Q: The target is a DUF222 domain-containing protein from Streptomyces.

Target sequence: MYGETAANAKQRVIELLDAAGASPAEVHTLIAAIQAGAVEGAQGEVIELDTQSPSDSNDQVHEGWLRAVEAITDRLAHIADRTVRQARAKAVAEHRGGTRVLWVSPNSDAVSGRTGRRPRR

Starting binder: MELGEDSLLDEVERRIIRYKAMQEVRRIGFKAKILLRRKGLEGEDEVDEVVSLALEELRNNPNSVDARYYVLGIVKSLIDRIVEEAARR

Predicted structure:
Amino acid sequence: MYGETAANAKQRVIELLDAAGASPAEVHTLIAAIQAGAVEGAQGEVIELDTQSPSDSNDQVHEGWLRAVEAITDRLAHIADRTVRQARAKAVAEHRGGTRVLWVSPNSDAVSGRTGRRPRR
Amino acid sequence: MELGEDSLLDEVERRIIRYKAMQEVRRIGFKAKILLRRKGLEGEDEVDEVVSLALEELRNNPNSVDARYYVLGIVKSLIDRIVEEAARR
């Protein structure tokens, strides 16, 4: 349900950017920056929970709280970092796709038209 | 321009790294304060001051991957010194 709303909004933004003349690489990078930035913003908010342990007087409870916050923030950092890495990999592939028009490629290939169709990961 | 696109992703990555460093500073301070409490030693206010200054430095230097490592090294050294001095008192 909620993912469906985000997917619809994302598609609308893609269409508007395309109509404005943004390149595919530019569109993907801007969307990835928004997505990763939102997750990074959440990371920043969750980190402040470090100061809000439910028990000041029980060191074991407090340590468990900090470990839980760290686990959550590590996961958020991982998601944001993965989003950035995926966007960079896609930008490289799109650059190579443009460059391939200029290459003498002996095995034109399957690399064309590929998002989700080819084994390159 | 292409520079703007790469700069946005770089900025997100720098912020991710900065937040991780801020959290590590807080962990170092918290562990030191637990040690001081368990040994009945003073020094928790000095630990809090070091942590506060380090967090301020990290917030104010958004481009500072190198400063991240430098700040963490200084924090570890200062916290260790606070604990050692408290143990001698």
């Amino acid at each position: 349900m909620y993912g469906e709303t985000a997917a619809n909004a994302k598609q609308r933004v893609i269409e508007l950017l395309d109509a404005a003349g943004a390149s595919p690489a530019e569109v993907h990078t801007l969307i990835a920056a928004i997505q990763a930035g939102a997750v990074e913003g959440a990371q920043g908010e969750v980190i402040e929970l470090d100061t809000q342990s439910p028990s000041d007087s029980n060191d074991q409870v407090h340590e468990g709280w900090l470990r839980a916050v760290e686990a959550i923030t590590d996961r958020l950092a991982h998601i944001a970092d993965r989003t950035v890495r995926q966007a960079r990999a896609k930008a490289v592939a799109e650059h190579r796709g443009g460059t391939r028009v200029l290459w003498v490629s002996p095995n034109s290939d399957a690399v064309s038209g590929r998002t989700g169709r080819r084994p390159r990961r | 321009m292409e520079l703007g696109e790469d700069s946005l992703l770089d900025e997100v990555e720098r912020r991710i790294i900065r937040y991780k460093a801020m959290q590590e500073v807080r962990r170092i301070g918290f562990k030191a304060k637990i040690l001081l409490r368990r040994k009945g030693l003073e020094g928790e206010d000095e630990v809090d001051e070091v942590v506060s200054l380090a967090l301020e430095e990290l917030r104010n230097n958004p481009n500072s991957v190198d400063a991240r490592y430098y700040v963490l090294g200084i924090v570890k050294s200062l916290i260790d010194r606070i604990v050692e001095e408290a143990a001698r008192r």

All structures and outcomes here are predicted, not measured, and real binding may differ.

Which way does binding move with the binder substitutions leucine 9 to glutamate, valine 12 to aspartate and tyrosine 19 to methionine?

A: Sharply downward, in the prediction. In the starting binder, our working design, Leu9 and Val12 cover a patch including the target's Ala32, Ala33, Ala36 and Val84, while Tyr19 hydrogen-bonds to target Glu40. The mutant has no reliable placement. Carboxylates probably suit that nonpolar patch poorly, but the three effects cannot be separated.

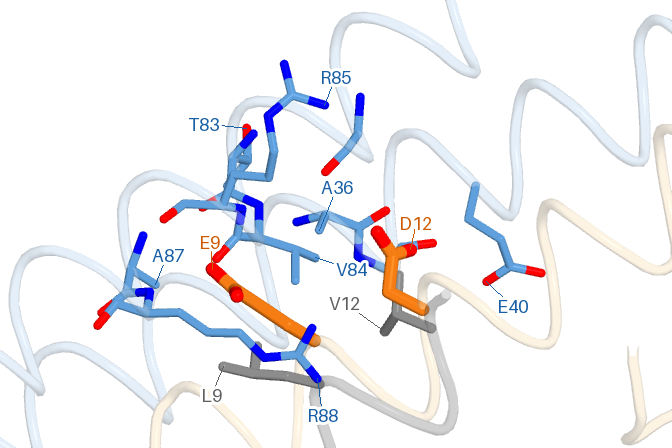
Leucine 9 to glutamate and valine 12 to aspartate are overlaid on the earlier pose, old side chains gray, new ones orange, and target residues including Ala36 and Val84 blue. Throughout, dashed lines are the polar contacts of just the one model drawn; only those that persist from model to model count as bonds in the text.

Q: Is the phenylalanine 30 to histidine mutant tighter or looser than the working design?

A: Looser, as modelled. Phe30 rests against the target's His62, Glu63 and Leu66. Histidine's contacts are uncertain, but its smaller, more polar ring may cover them less well.

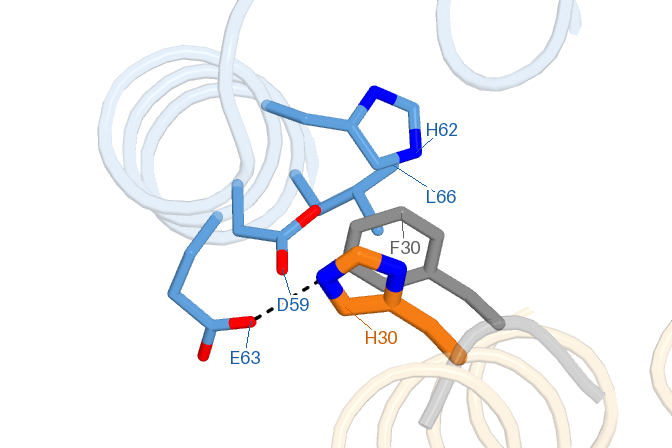
Phenylalanine 30 to histidine is shown beside target His62, Glu63 and Leu66.

Q: Does glutamine 23 to histidine strengthen binding?

A: No, predicted binding stays about level. A hydrogen bond to target Thr73 gives way to one with Asp50, and the ring adds packing on Leu66 and Val69. Binder Ile16 loses its backbone hydrogen bond to target Gln43, so gains and losses may cancel.

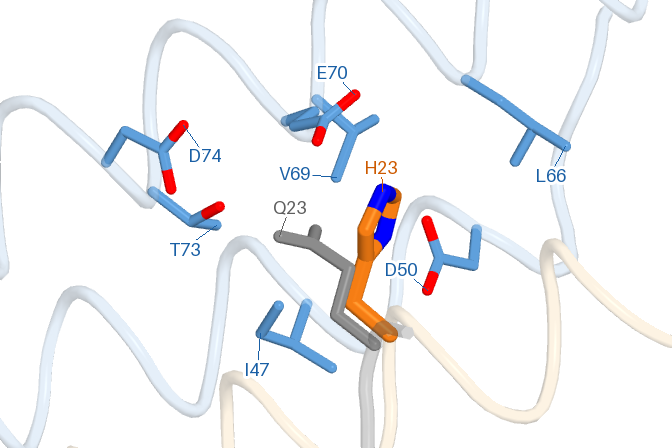
Glutamine 23 to histidine appears with target Asp50, Leu66 and Thr73.

Q: How does tyrosine 19 to arginine affect affinity?

A: Predicted affinity falls steeply. Tyr19 lies across the target's Glu40, Gln43 and Gly44, and the mutant finds no dependable pose. Despite the nearby negative charge, flexible arginine apparently cannot replace that flat ring.

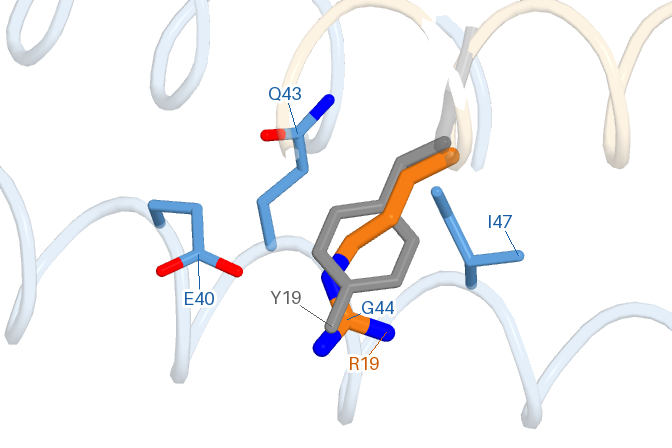
Tyrosine 19 to arginine is overlaid on the earlier pose near target Glu40 and Gly44.

Q: Where does binding go with leucine 9 to asparagine, tyrosine 19 to asparagine and lysine 20 to leucine?

A: Far downward, by prediction, leaving the pose uncertain. Lys20 only grazes target Gln43 and Ala77, so losing the broad packing of Leu9 and Tyr19 seems the likelier cause.

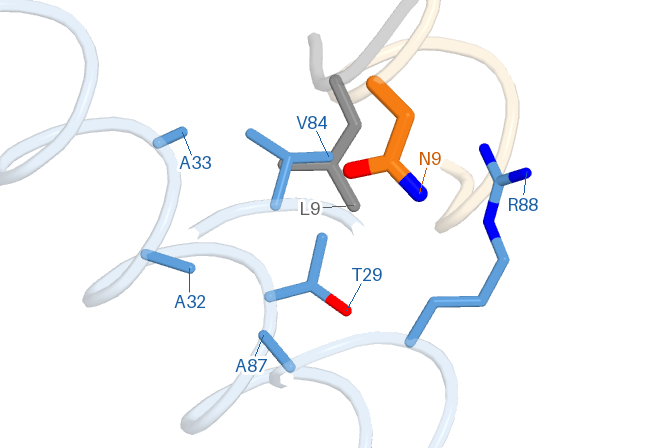
Leucine 9 to asparagine is shown with target Ala32, Ala33 and Val84.

Q: Is leucine 9 to alanine alone tighter or looser?

A: Much looser, as computed, with no trustworthy placement. Leu9 reaches the target's Thr29, Ala32 and Ala33 on one side and Val84 and Arg88 on the other. A methyl group is probably too short to span them.

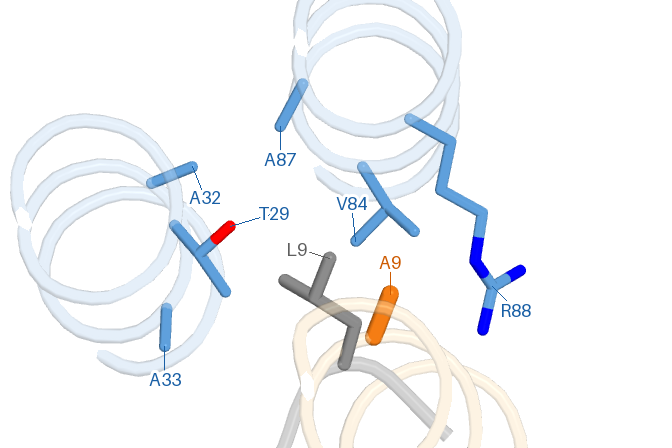
Leucine 9 to alanine is overlaid on the earlier pose among target Thr29, Ala33 and Val84.

Q: Do valine 12 to tryptophan, arginine 26 to lysine and phenylalanine 30 to leucine give stronger binding?

A: No, predicted binding weakens greatly, and the new contacts are unresolved. Tryptophan may crowd target Ala36, lysine may not reproduce arginine's bonds to target Glu48 and the Ile47 backbone, and leucine lacks Phe30's aromatic face. Any could contribute.

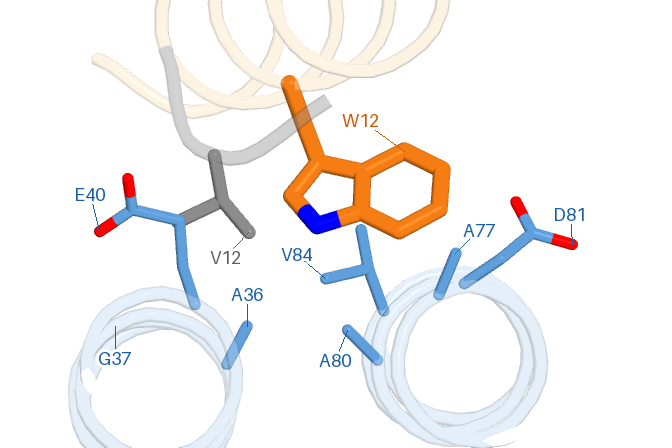
Valine 12 to tryptophan appears beside target Ala36, Gly37 and Glu40.

Q: What does aspartate 10 to methionine do to affinity?

A: Nothing discernible in the prediction. Asp10's salt bridge to target Arg88 disappears, and methionine hardly reaches that residue. New bridges from binder Asp6 to Arg88 and binder Lys20 to target Glu70 may compensate.

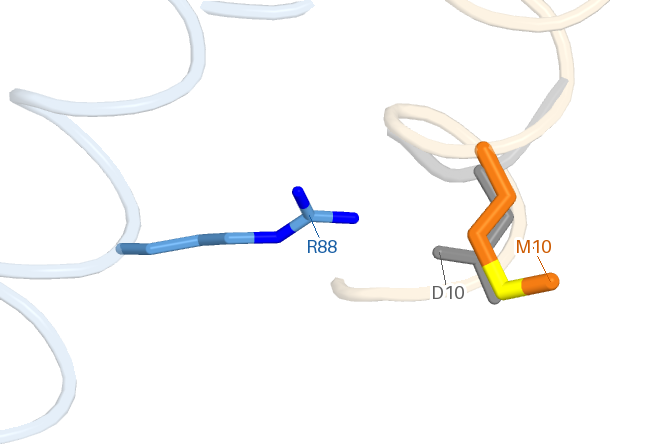
Aspartate 10 to methionine is shown beside target Arg88.

Q: Which way does glutamate 13 to asparagine move binding?

A: Downward, as modelled. Glu13 packs against target Val84 and pairs with Arg88, whereas the shorter asparagine only brushes them. That loss seems to outweigh relieving repulsion from target Asp81.

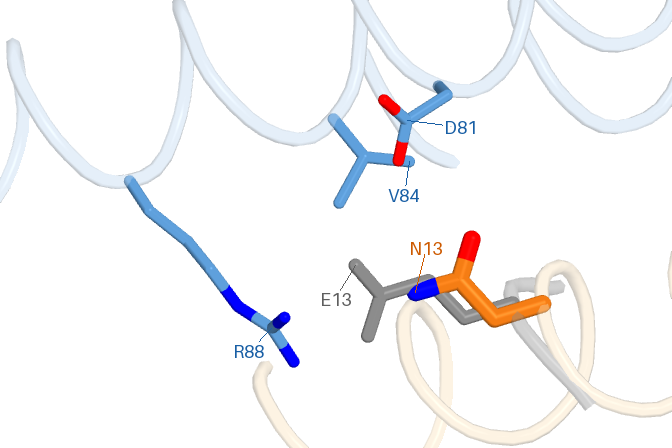
Glutamate 13 to asparagine appears with target Asp81, Val84 and Arg88.

Q: Does valine 12 to alanine make a tighter or looser binder?

A: A far looser one is predicted, without a settled pose. Val12 sits against target Ala36, and its branches probably fill space that alanine leaves empty.

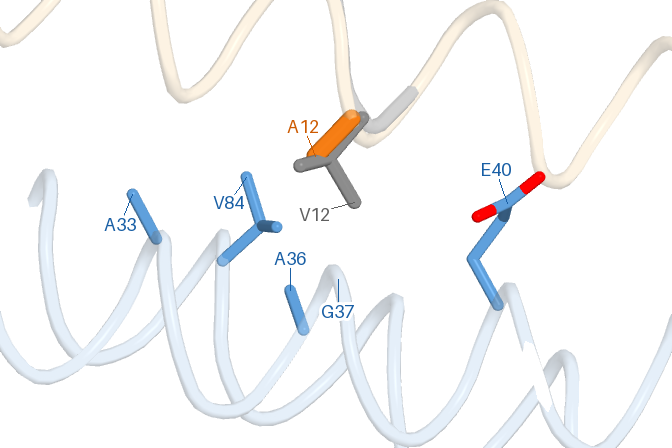
Valine 12 to alanine is shown near target Ala33, Ala36 and Gly37.

Q: Is binding stronger with tyrosine 19 to histidine, lysine 20 to isoleucine and arginine 59 to lysine?

A: No, it is expected to be much weaker, and the mutant cannot be placed reliably. Lys20 makes little contact, and Arg59, on the binder's second helix, merely skims target Glu48. Suspicion therefore falls on losing Tyr19, though that substitution is not isolated.

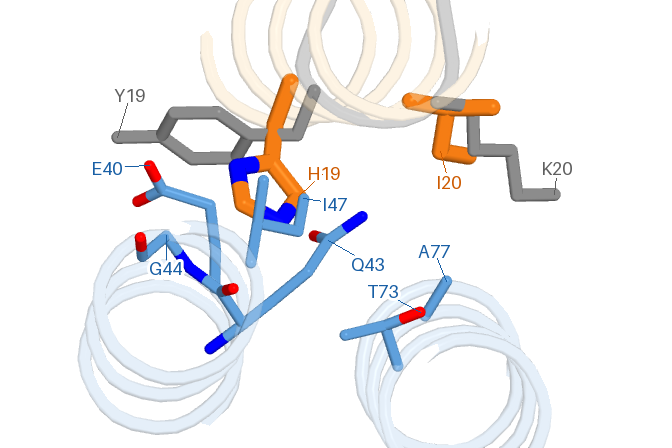
Tyrosine 19 to histidine and lysine 20 to isoleucine are overlaid on the earlier pose near target Glu40, Gln43 and Ala77.

Q: What is the effect of isoleucine 34 to valine on affinity?

A: Predicted affinity increases, and this mutant replaces the starting binder as the working design. Both side chains touch target Asp59, so local contacts do not explain the gain. Elsewhere, binder Val12 reaches target Glu40, and binder Lys20 bridges to target Glu70 as Gln23 stops packing there, perhaps reflecting a shift of the helix.

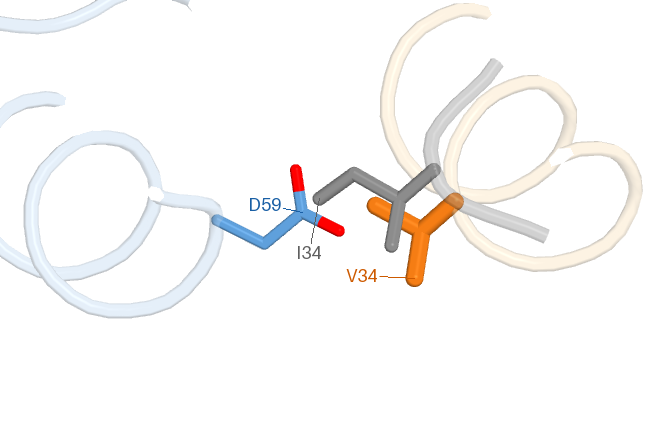
Isoleucine 34 to valine appears beside target Asp59.

Q: From there, where does tyrosine 19 to asparagine take binding?

A: Downward, by prediction. Asparagine hydrogen-bonds to target Glu40 and Gln43 but gives up tyrosine's packing against Glu40 and Gly44. The added bond apparently does not repay the lost surface.

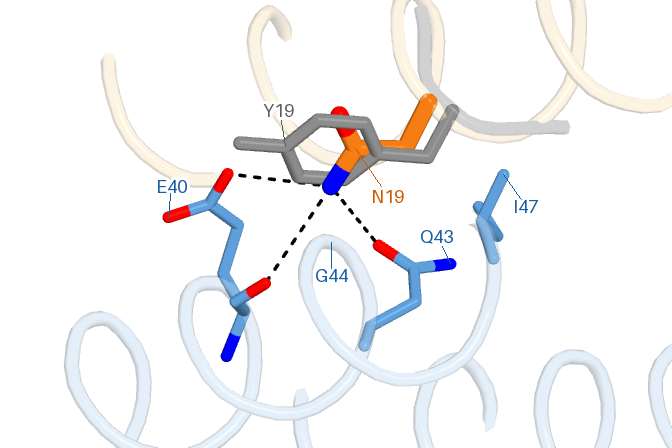
Tyrosine 19 to asparagine is shown with target Glu40, Gln43 and Gly44.

Q: Is a mutant combining tyrosine 19 to asparagine, glutamine 23 to histidine and arginine 27 to methionine tighter or looser?

A: Tighter, as modelled, and all three join the working design. Asn19 makes the contacts just described. His23 exchanges target Thr73 for a hydrogen bond to Asp50 and packing on Leu66, Val69 and Glu70. Met27 gives up arginine's bridges to target Asp50 and Glu70 and lies against Leu66 and Arg67. Since Asn19 alone hurts and His23 was neutral earlier, the substitutions may cooperate, with histidine taking over Asp50 as arginine leaves.

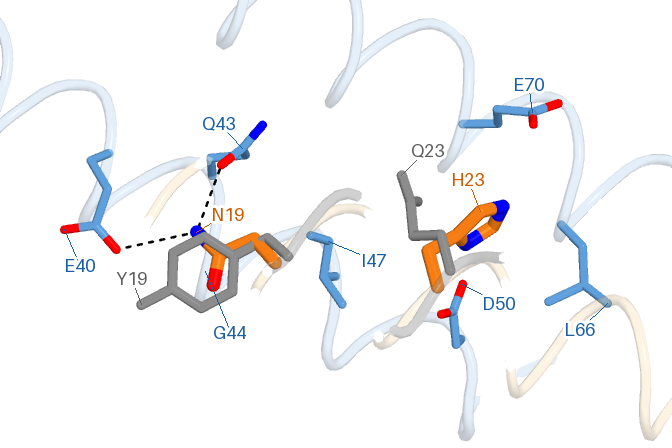
Glutamine 23 to histidine and tyrosine 19 to asparagine appear with target Glu40, Gln43, Asp50 and Leu66.

Q: Do glutamate 5 to methionine, valine 12 to alanine and arginine 26 to tyrosine strengthen binding?

A: No, predicted binding weakens. Met5 avoids the like charge of target Glu26, but Ala12 scarcely reaches target Ala36. Tyr26 packs against target Asp50, Thr51 and Leu66 without arginine's salt bridges to Glu48 and Asp50. Either loss could matter.

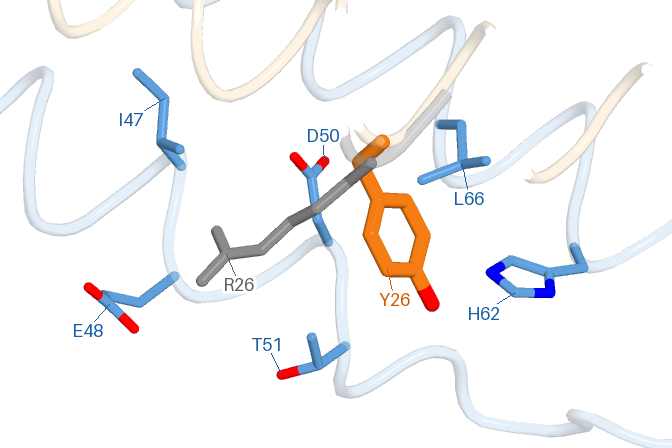
Arginine 26 to tyrosine is shown with target Glu48, Asp50 and Thr51.

Q: How does affinity respond to glutamate 5 to proline, aspartate 6 to leucine and arginine 26 to histidine?

A: Computed affinity is about unchanged, so the working design stays. Pro5 keeps glutamate's packing without repelling target Glu26, and position 6 remains peripheral. His26 loses the salt bridges but touches target Asp50 and Thr51. These effects may offset one another.

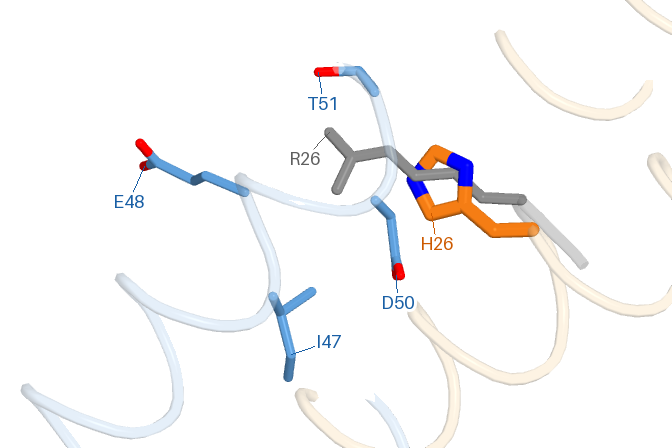
Arginine 26 to histidine appears near target Glu48, Asp50 and Thr51.

Q: Which direction does binding take with methionine 1 to leucine, arginine 26 to phenylalanine and valine 34 to asparagine?

A: Downward, in the prediction. Position 1, in a loop, has no lasting contact either way, and Asn34 still meets target Asp59, although binder Phe30 no longer does. Phe26 trades salt bridges for packing on target Asp50 and Thr51, a plausible but unisolated cost.

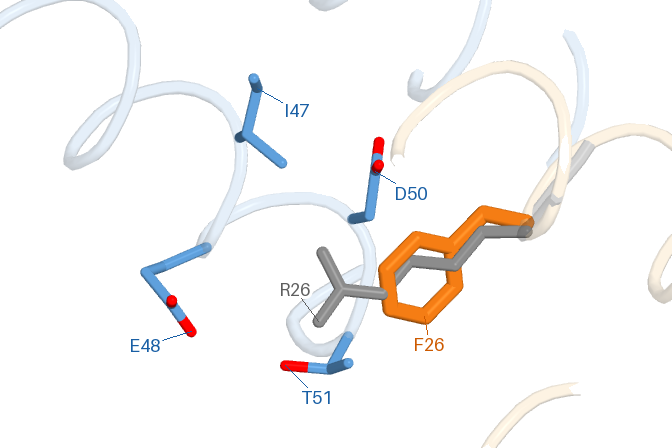
Arginine 26 to phenylalanine is shown beside target Glu48, Asp50 and Thr51.

Q: Is the lysine 31 to methionine mutant tighter or looser?

A: Far looser, as predicted, with no reliable pose. Lys31 sits near target Arg67, so removing its positive charge might seem helpful. The contacts do not explain this result.

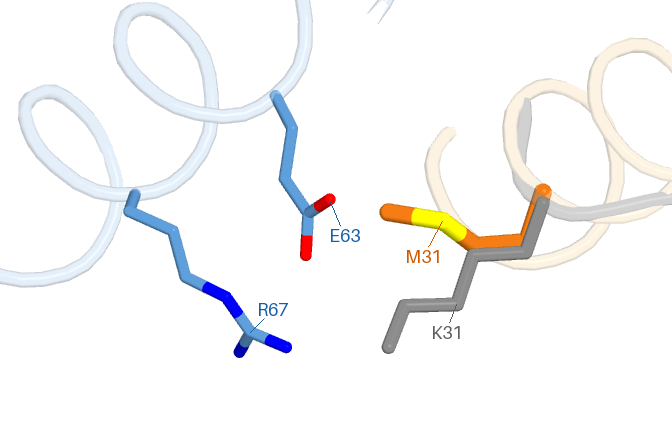
Lysine 31 to methionine is overlaid on the earlier pose near target Glu63 and Arg67.

Q: Which design is best overall?

A: The one carrying Asn19, His23, Met27 and Val34, predicted to bind far better than the start: MELGEDSLLDEVERRIIRNKAMHEVRMIGFKAKVLLRRKGLEGEDEVDEVVSLALEELRNNPNSVDARYYVLGIVKSLIDRIVEEAARR

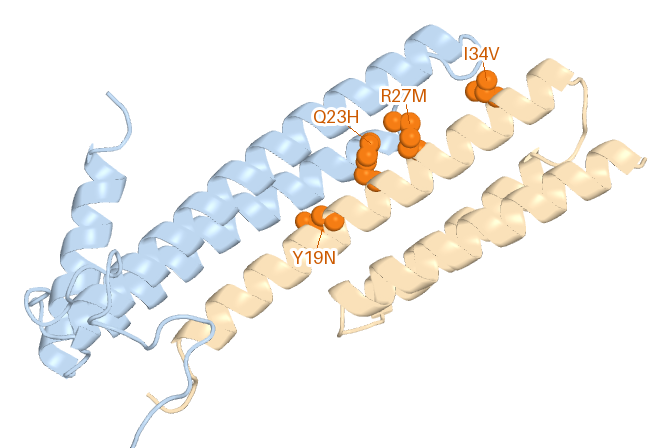
The final complex shows the target in pale blue and the binder in pale orange, with substituted side chains as orange spheres.

Q: What does this target want from a binder?

A: The predictions favor one long helix that covers the target's alanine-rich patch with Leu9 and Val12, then follows a largely acidic surface. Binder Glu13 pairs with target Arg88, Arg26 pairs with target Glu48 and Asp50, and Phe30 supplies aromatic packing, although histidine at 26 is tolerated in one combination. Position 19 favors tyrosine, with asparagine succeeding alongside His23 and Met27. Valine is preferred to isoleucine at 34.

They disfavor shrinking binder positions 9 or 12, and probably adding charge there or bulk at 12. They also argue against asparagine at 13, arginine at 19, histidine at 30 and methionine at 31: a nearby like charge is not, by itself, a reason to replace a residue.